# Nanobody design against an ACT domain-containing protein

The target is an ACT domain-containing protein from Candidatus Micrarchaeota.

Target sequence: MKTIVISADDKVGLLADISYLLAKAKINIETICVDVFSGRAVISLEVTDPVKGKQVVEAGGYKVEDLNAVVIKINEKDLSKVTKQLTDEGLKVQNVQVLAKDNHEMVYSMVVDKPKRANTLLQPHLITNKSYY

Starting nanobody, numbered sequentially along the chain: QVQLQESGGGLVQPGGSLRLSCAASGLTARIFLWSWYRQAPGKERELVATTIGSDGITQYADSVKGRFTISRDNAKNTVSLQMNSLKPEDTAVYYCNLRSSRRGDYDEYWGQGTQVTVSS

Predicted starting complex, target first:
């Protein structure tokens, strides 16, 4: 089971829309984590079919992160420390993007070659507000 | 077979409070999402609040943030809407809605509605 990550404006109906798109495609949602920064929502969903899930949610007009992305919340000043931690462990880090920002607190998306390993290494920084279905 | 029953509506003065409840019966699938909608005379039905997942992540329309609280009781298959600091603009028929899902099957159900009237 793999995670898809969506970033969008935090509006009522956002989660209902995304869940509807996945349900119509017969994709189960196992867990949901949501973080809200300055009116932006970053939504992490564990789903039964992440490839199809990404496709149908994108077709619904939402931005979905690369399936190999790791999503973390850290202070801006710590980005180089975190990327060095990954490269010291032999991981390739590409395509670092900011998904949400509140002053110096940032939600970053980073494409990595070994996403399971990266999630383990960065566990303290992962978005972890889970709601199980 | 599946039935949603709202309760708790009524007449209240501005600044007052009401608590709406909705109970689902006859449902065998897990409830994925609960919502409250409202429809004022001459207006389109609008989403007021939603809660998703077993731990109840919530979202609210801007017009009710800070005044309304949605909550769910999974053991009883019920959802509630606590409405505080009510305004005349909150006058509407309130409908509960649920969506259930099992292995990709999607079902949606609506209640019959309960009237909320905020008037001095």
């Amino acid at each position: 089971m793999k995670t898809i990550v969506i970033s969008a404006d935090d509006k009522v109906g956002l989660l209902a829309d995304i869940s509807y798109l996945l349900a119509k495609a017969k994709i189960n949602i196992e867990t949901i984590c949501v973080d809200v920064f300055s009116g932006r929502a970053v939504i992490s969903l564990e789903v039964t079919d992440p490839v199809k899930g990404k496709q149908v949610v994108e077709a619904g007009g939402y931005k979905v992160e690369d399936l190999n992305a790791v999503v973390i919340k850290i202070n801006e000043k710590d980005l180089s420390k975190v990327t060095k931690q990954l490269t010291d462990e032999g991981l390739k880090v590409q395509n670092v993007q900011v998904l949400a920002k509140d002053n110096h607190e940032m939600v970053y998306s980073m494409v990595v070659d070994k996403p399971k390993r990266a999630n383990t290494l960065l566990q303290p920084h992962l978005i972890t507000n889970k709601s199980y279905y | 077979q599946v039935q949603l029953q709202e309760s708790g509506g009524g007449l209240v003065q501005p600044g007052g409070s009401l608590r709406l409840s909705c109970a689902a019966s006859g449902l065998t699938a897990r409830i994925f999402l609960w919502s409250w909608y409202r429809q004022a005379p001459g207006k389109e039905r609008e989403l007021v609040a939603t809660t998703i997942g077993s731990d109840g992540i919530t979202q609210y329309a801007d017009s009710v943030k800070g005044r309304f609280t949605i909550s769910r009781d999974n053991a009883k298959n019920t959802v509630s809407l606590q409405m505080n600091s009510l305004k005349p603009e909150d006058t509407a028929v309130y409908y509960c809605n649920l969506r259930s899902s099992r292995r990709g099957d999607y079902d949606e159900y609506w209640g019959q509605g309960t009237q909320v009237t905020v008037s001095s």

All structures and outcomes here are computed, and none has been tested experimentally.

## F32L and R99F

In the starting nanobody, Phe32 of CDR1 rests against the target's Ser19 and Tyr133, while Arg99 of CDR3 hydrogen-bonds to the backbone of target Ala16. Predicted affinity is lower with these mutations, so the starting design remains the current lead. No reliable pose emerges. Phenylalanine cannot make arginine's hydrogen bond, which may contribute.

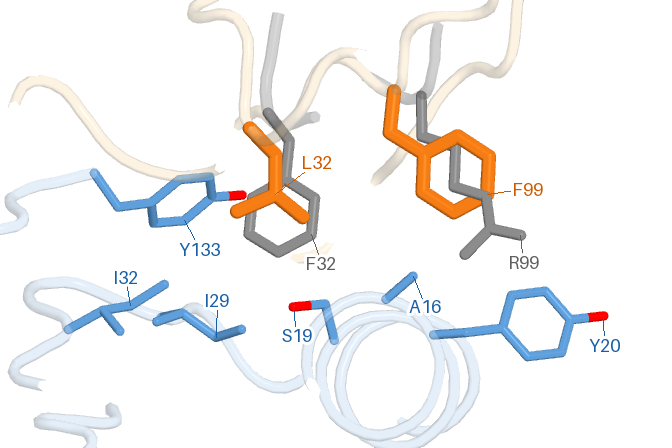
F32L and R99F with target Ala16, Ser19 and Tyr133; old side chains are gray, new ones orange and target residues blue. Each close-up shows one of several predicted models, with close polar atoms joined by dashes; the discussion ignores those that don't recur across predictions.

## L33F and G104N

Leu33 in CDR1 lies against target Ala16, and Gly104 in CDR3 grazes target Ala23, Lys26 and Asn28. The mutant ranks far worse and is dropped. Its placement is uncertain, but either larger side chain could crowd the target's surface.

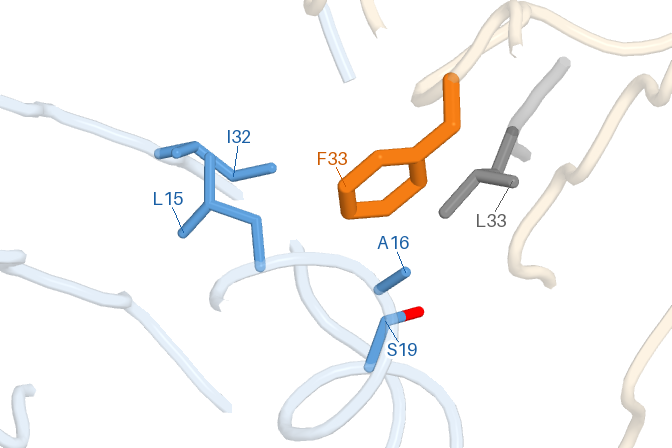
L33F with target Leu15, Ala16 and Ser19.

## G53S and G56N

These CDR2 glycines both brush target Ser131, and Gly53 also brushes target Tyr132. Replacing them is predicted to weaken binding greatly, and the lead is unchanged. With no dependable pose, one guess is that the loop needs backbone angles that glycine adopts most easily.

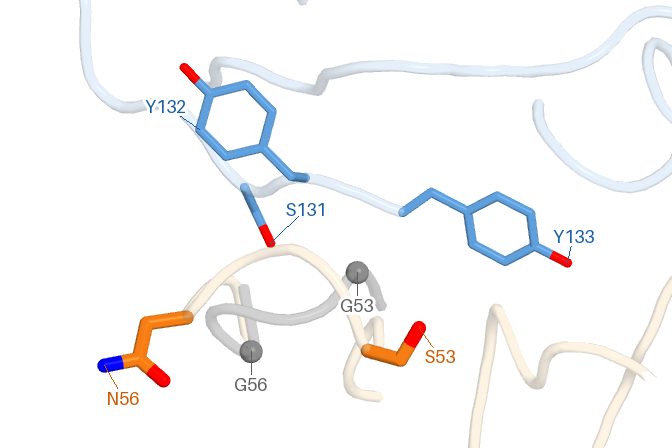
G53S and G56N overlaid on the lead's pose, with target Ser131 and Tyr132.

## L33A and R102K

Leu33 contacts target Ala16, whereas Arg102 in CDR3 has no stable partner. Predicted affinity is much lower, and neither mutation is kept. The model cannot place this mutant reliably. Both a larger and a smaller residue at 33 have now fared poorly, suggesting that leucine fits, although each came with another mutation.

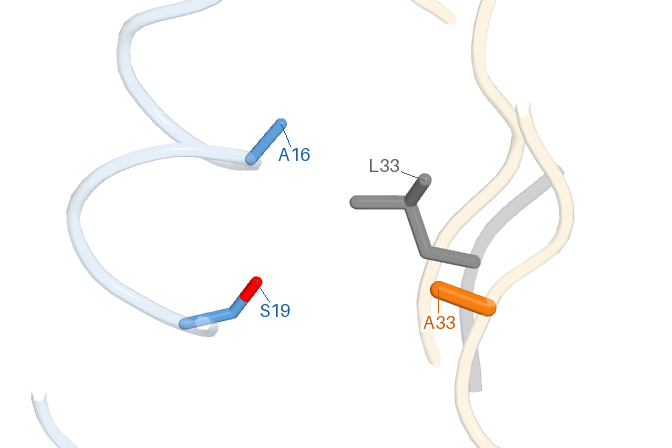
L33A with target Ala16 and Ser19.

## S54Y and D55T

Ser54 and Asp55 in CDR2 hydrogen-bond through their backbones to Ser131 in the target's C-terminal tail, and Ser54 also bonds to target Tyr132. This pair ranks worse and is set aside. The pose is unresolved, though a bulky ring beside a branched threonine could distort the turn.

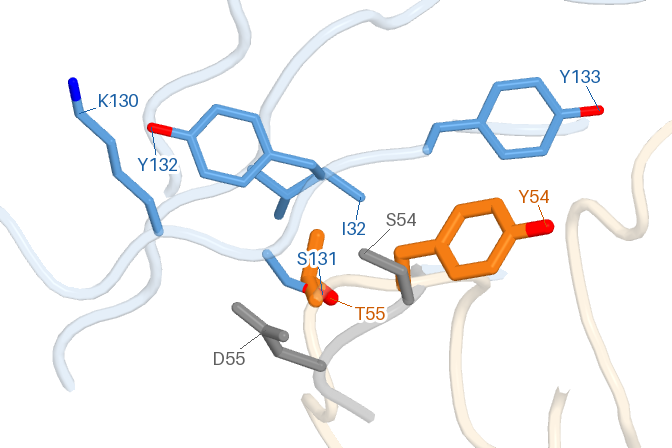
S54Y and D55T overlaid on the lead's pose, with target Ser131, Tyr132 and Tyr133.

## S101G and R103G

Ser101 and Arg103 in CDR3 only skim target Asn28, with Ser101 also near target Tyr133. The mutations are predicted to strengthen binding, and the mutant becomes the current lead.

The Gly101 backbone now hydrogen-bonds to target Tyr133, and the Gly103 backbone to target Asn28. Between them, Arg102 settles against Asn28 and forms a salt bridge with target Glu30. The nanobody's Gln59 loses its bond to the backbone of target Leu14. Removing the side chains probably lets the loop bend closer and use its main chain.

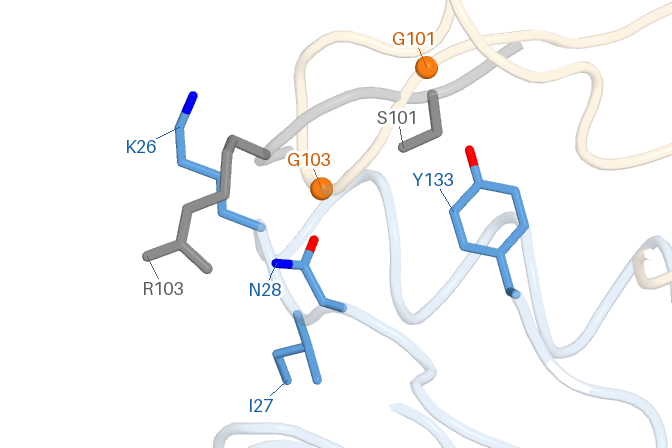
S101G and R103G with target Asn28 and Tyr133, the old binder overlaid on the new pose.

## D55G and R99F

Asp55 leans on target Ser131 and bonds to it through the backbone, while Arg99 bonds to target Ala16. The mutant ranks far worse, leaving the lead in place. No trustworthy pose is found. R99F appears in a second losing pair, which casts suspicion on it without isolating it.

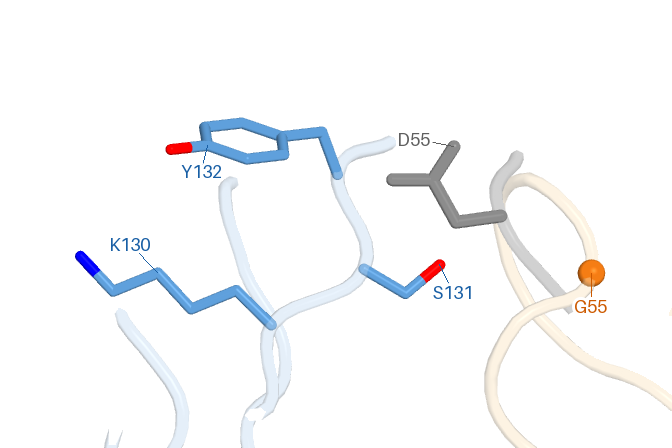
D55G overlaid on the lead's pose, with target Lys130, Ser131 and Tyr132.

## F32I and I52M

Phe32 touches target Ser19 and Tyr133, and Ile52 in CDR2 sits on the hydrophobic pair of target Leu15 and Ile32. Predicted affinity is far lower, so both mutations are discarded. The binding mode is unclear. Both replacements are hydrophobic, so shape may be the problem.

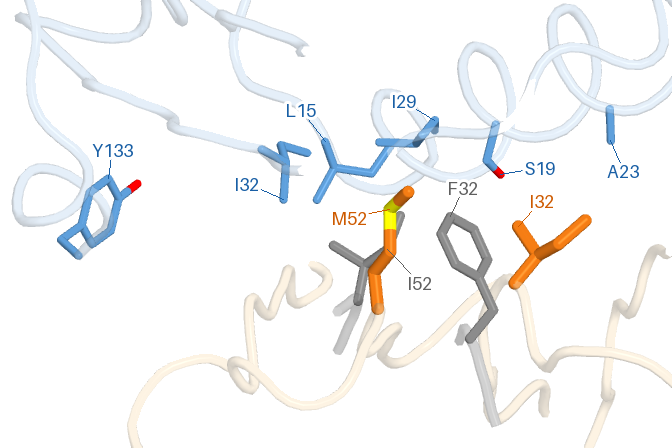
F32I and I52M with target Leu15, Ser19, Ile32 and Tyr133.

## R30M and D55L

Arg30 in CDR1 makes only glancing contact with target Tyr133 in the current lead, and Asp55 lies against target Ser131. Exchanging these charged residues for hydrophobic ones is predicted to weaken binding sharply, and the lead stays. There is no firm pose, and the old contacts do little to explain so large a drop.

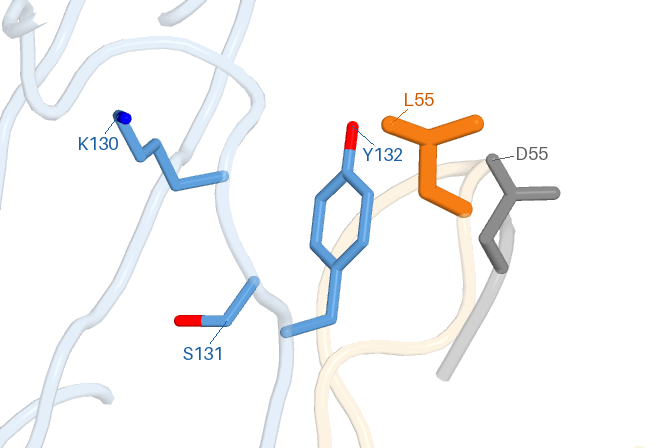
D55L with target Lys130, Ser131 and Tyr132.

## G53A and S54N

Gly53 lightly touches target Ser131 and Tyr132, and Ser54 hydrogen-bonds to both. This mutant ranks worse and is not kept. It cannot be placed with confidence, but as with G53S, the turn may have little room for a side chain at 53.

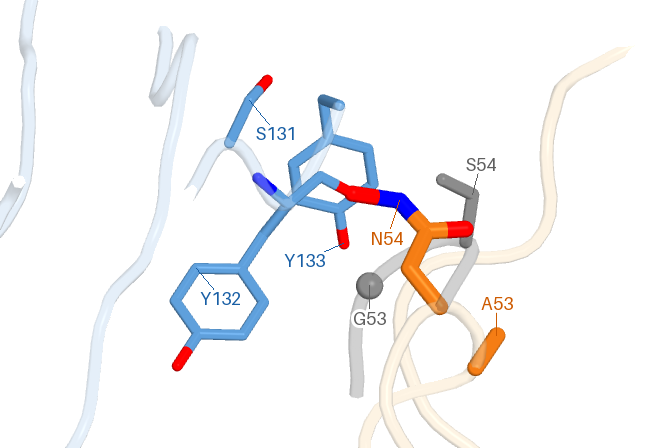
G53A and S54N with target Ser131, Tyr132 and Tyr133.

## F32L and E108D

Phe32 still rests on target Ser19 and Tyr133, while Glu108 in CDR3 has no lasting target contact. Predicted affinity is higher, and this mutant takes over as the lead.

The pose shifts. Leu32 nestles against target Ile29 and Ile32, and Arg30 hydrogen-bonds to the backbone of target Glu30. The nanobody's Leu33 moves from target Ala16 to Leu15, its Ile52 gains target Val34, and its Ser54 gives up backbone bonds to the target's tail.

Asp108 makes no steady contact either, so leucine's fit against the isoleucines is the likelier cause, though it is not tested alone. The earlier loss with F32L may reflect R99F or the older CDR3.

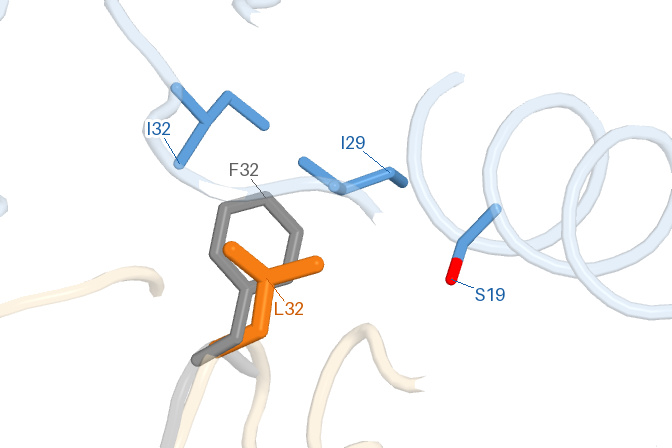
F32L with target Ser19, Ile29 and Ile32, the old binder overlaid on the new pose.

## R30W and G101R

In the shifted pose, Arg30 lies along target Glu30 and bonds to its backbone, while Gly101 pairs backbone to backbone with target Ile29. The mutant ranks far worse and is dropped. No reliable pose remains. Tryptophan removes a positive charge beside the glutamate, and arginine at 101 may obstruct the close backbone approach.

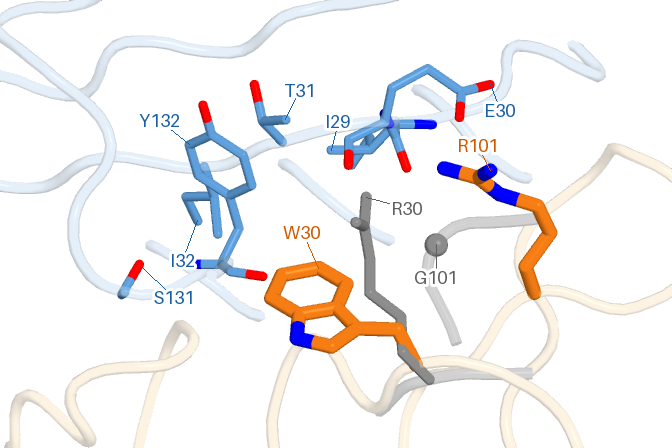
R30W and G101R overlaid on the lead's pose, with target Ile29 and Glu30.

## T50M and G103P

Thr50 in CDR2 grazes target Val12 and Leu15, and the Gly103 backbone hydrogen-bonds to target Asn28. These mutations are predicted to weaken binding greatly and are not carried forward. The pose is uncertain. Proline lacks a backbone NH and stiffens the loop, while methionine may be too large at 50.

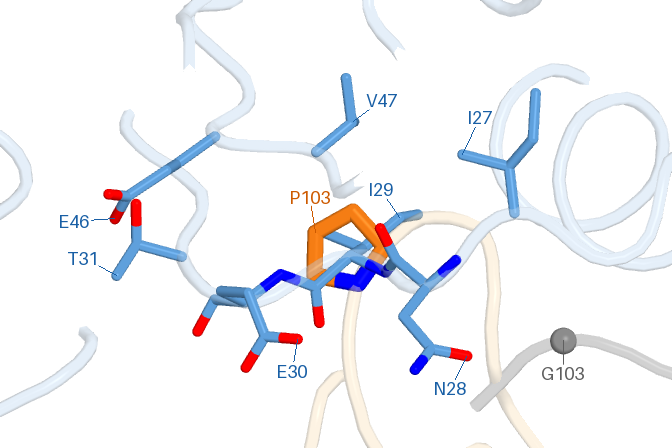
G103P overlaid on the lead's pose, with target Ile27, Asn28 and Ile29.

## D55A and G104S

Asp55 no longer has a stable target contact, whereas Gly104 shares a backbone hydrogen bond with target Ala23. Predicted affinity is much lower, and the lead holds. Without a dependable pose, the inference is that position 104 tolerates side chains poorly, consistent with G104N. Asp55 might also help shape its own loop.

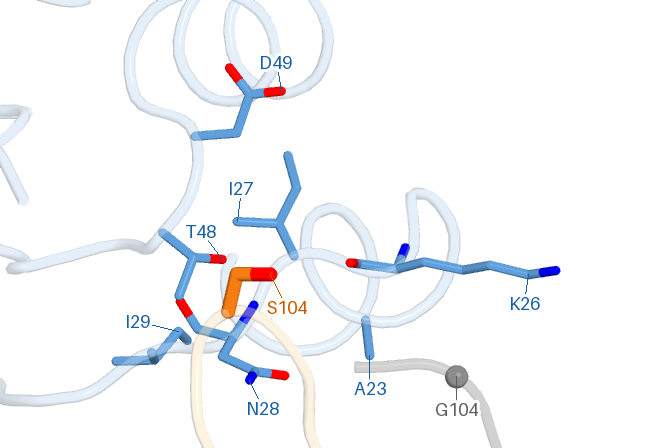
G104S overlaid on the lead's pose, with target Ala23, Lys26 and Asn28.

## R30K and L32P

Arg30 engages target Glu30, and Leu32 contacts target Ile29 and Ile32. The pair ranks far worse and is discarded. The model finds no convincing placement. Lysine keeps the charge but has fewer hydrogen-bond donors, and proline could both bend CDR1 and remove leucine's packing.

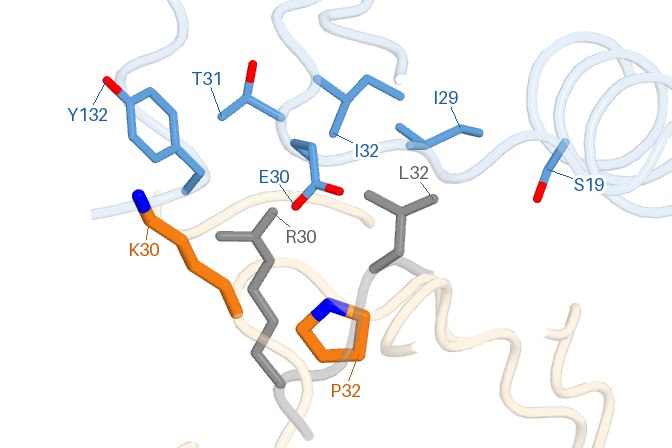
R30K and L32P overlaid on the lead's pose, with target Ile29, Glu30 and Ile32.

## I52T and I57G

Ile52 covers target Leu15, Ile32 and Val34, and Ile57, also in CDR2, touches Val34. Shrinking both is predicted to strengthen binding, making this the new lead.

Thr52 keeps only the Ile32 contact, and Gly57 hardly reaches Val34. However, the nanobody's Gly56 now pairs with the backbone of target Val34, its Thr50 meets target Leu15, and its Gln59 moves from Leu15 to Val34. Less bulk probably lets CDR2 lie closer to the target's strand.

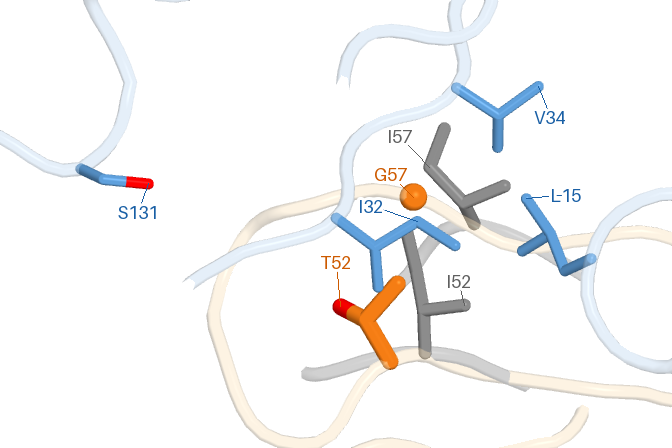
I52T and I57G with target Leu15, Ile32 and Val34.

## T50S and G57R

Thr50 sits against target Leu15, and Gly57 just brushes target Val34. This mutant ranks worse, so the lead is retained.

Ser50, lacking threonine's methyl group, has no steady contact. Arg57 lies on Val34 and bonds to its backbone, the nanobody's Leu33 regains target Ala16, and its Ser54 bonds to the backbone of target Ile32. Yet Gly56 and Gln59 lose their hold on Val34, and framework Lys65 loses a salt bridge with target Asp10. The long arginine may push CDR2 out of its close fit.

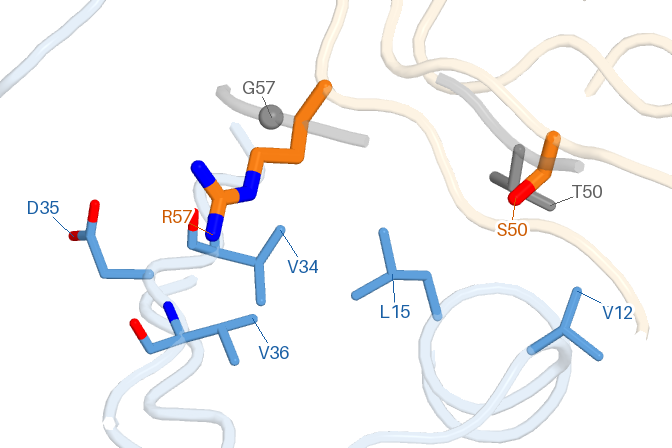
T50S and G57R with target Val12, Leu15 and Val34.

## The best design

The best design carries F32L, I52T, I57G, S101G, R103G and E108D. It ranks far better than the start, and its predicted interface is moderately confident.

Final sequence: QVQLQESGGGLVQPGGSLRLSCAASGLTARILLWSWYRQAPGKERELVATTTGSDGGTQYADSVKGRFTISRDNAKNTVSLQMNSLKPEDTAVYYCNLRSGRGGDYDDYWGQGTQVTVSS

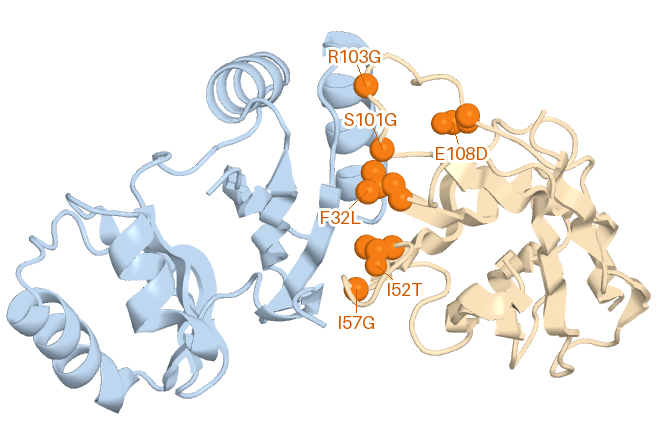
The final complex, with the target pale blue, the nanobody pale orange and mutated side chains as orange spheres.

## What this target wants

The predictions favor modestly sized side chains on the target's hydrophobic patch: the nanobody's Leu32 on target Ile29 and Ile32, Leu33 and Thr50 on target Leu15, and Thr52 on target Ile32. Framework Leu47 covers target Val12, and CDR3 Tyr106 lies against the target's helix at Tyr20, Ala23 and Lys24.

They also favor glycine where loops approach closely. The nanobody's Gly56, Gly101, Gly103 and Gly104 hydrogen-bond through their backbones to target Val34, Ile29, Asn28 and Ala23 respectively, and Gly57 appears to leave room.

Polar side chains complete the modelled interface. The nanobody's Arg30 and Lys65 form salt bridges with target Glu30 and Asp10 respectively. Its Gln59 bonds to target Asp10 and Lys11, and its Arg99 to target Ala16 and Ser19.

The predictions disfavor side chains in place of these loop glycines, proline at 32 or 103, and replacing Arg30, Leu33, Arg99 or residues 53 to 56. Because every mutation comes paired with another, these single-position preferences remain inferences.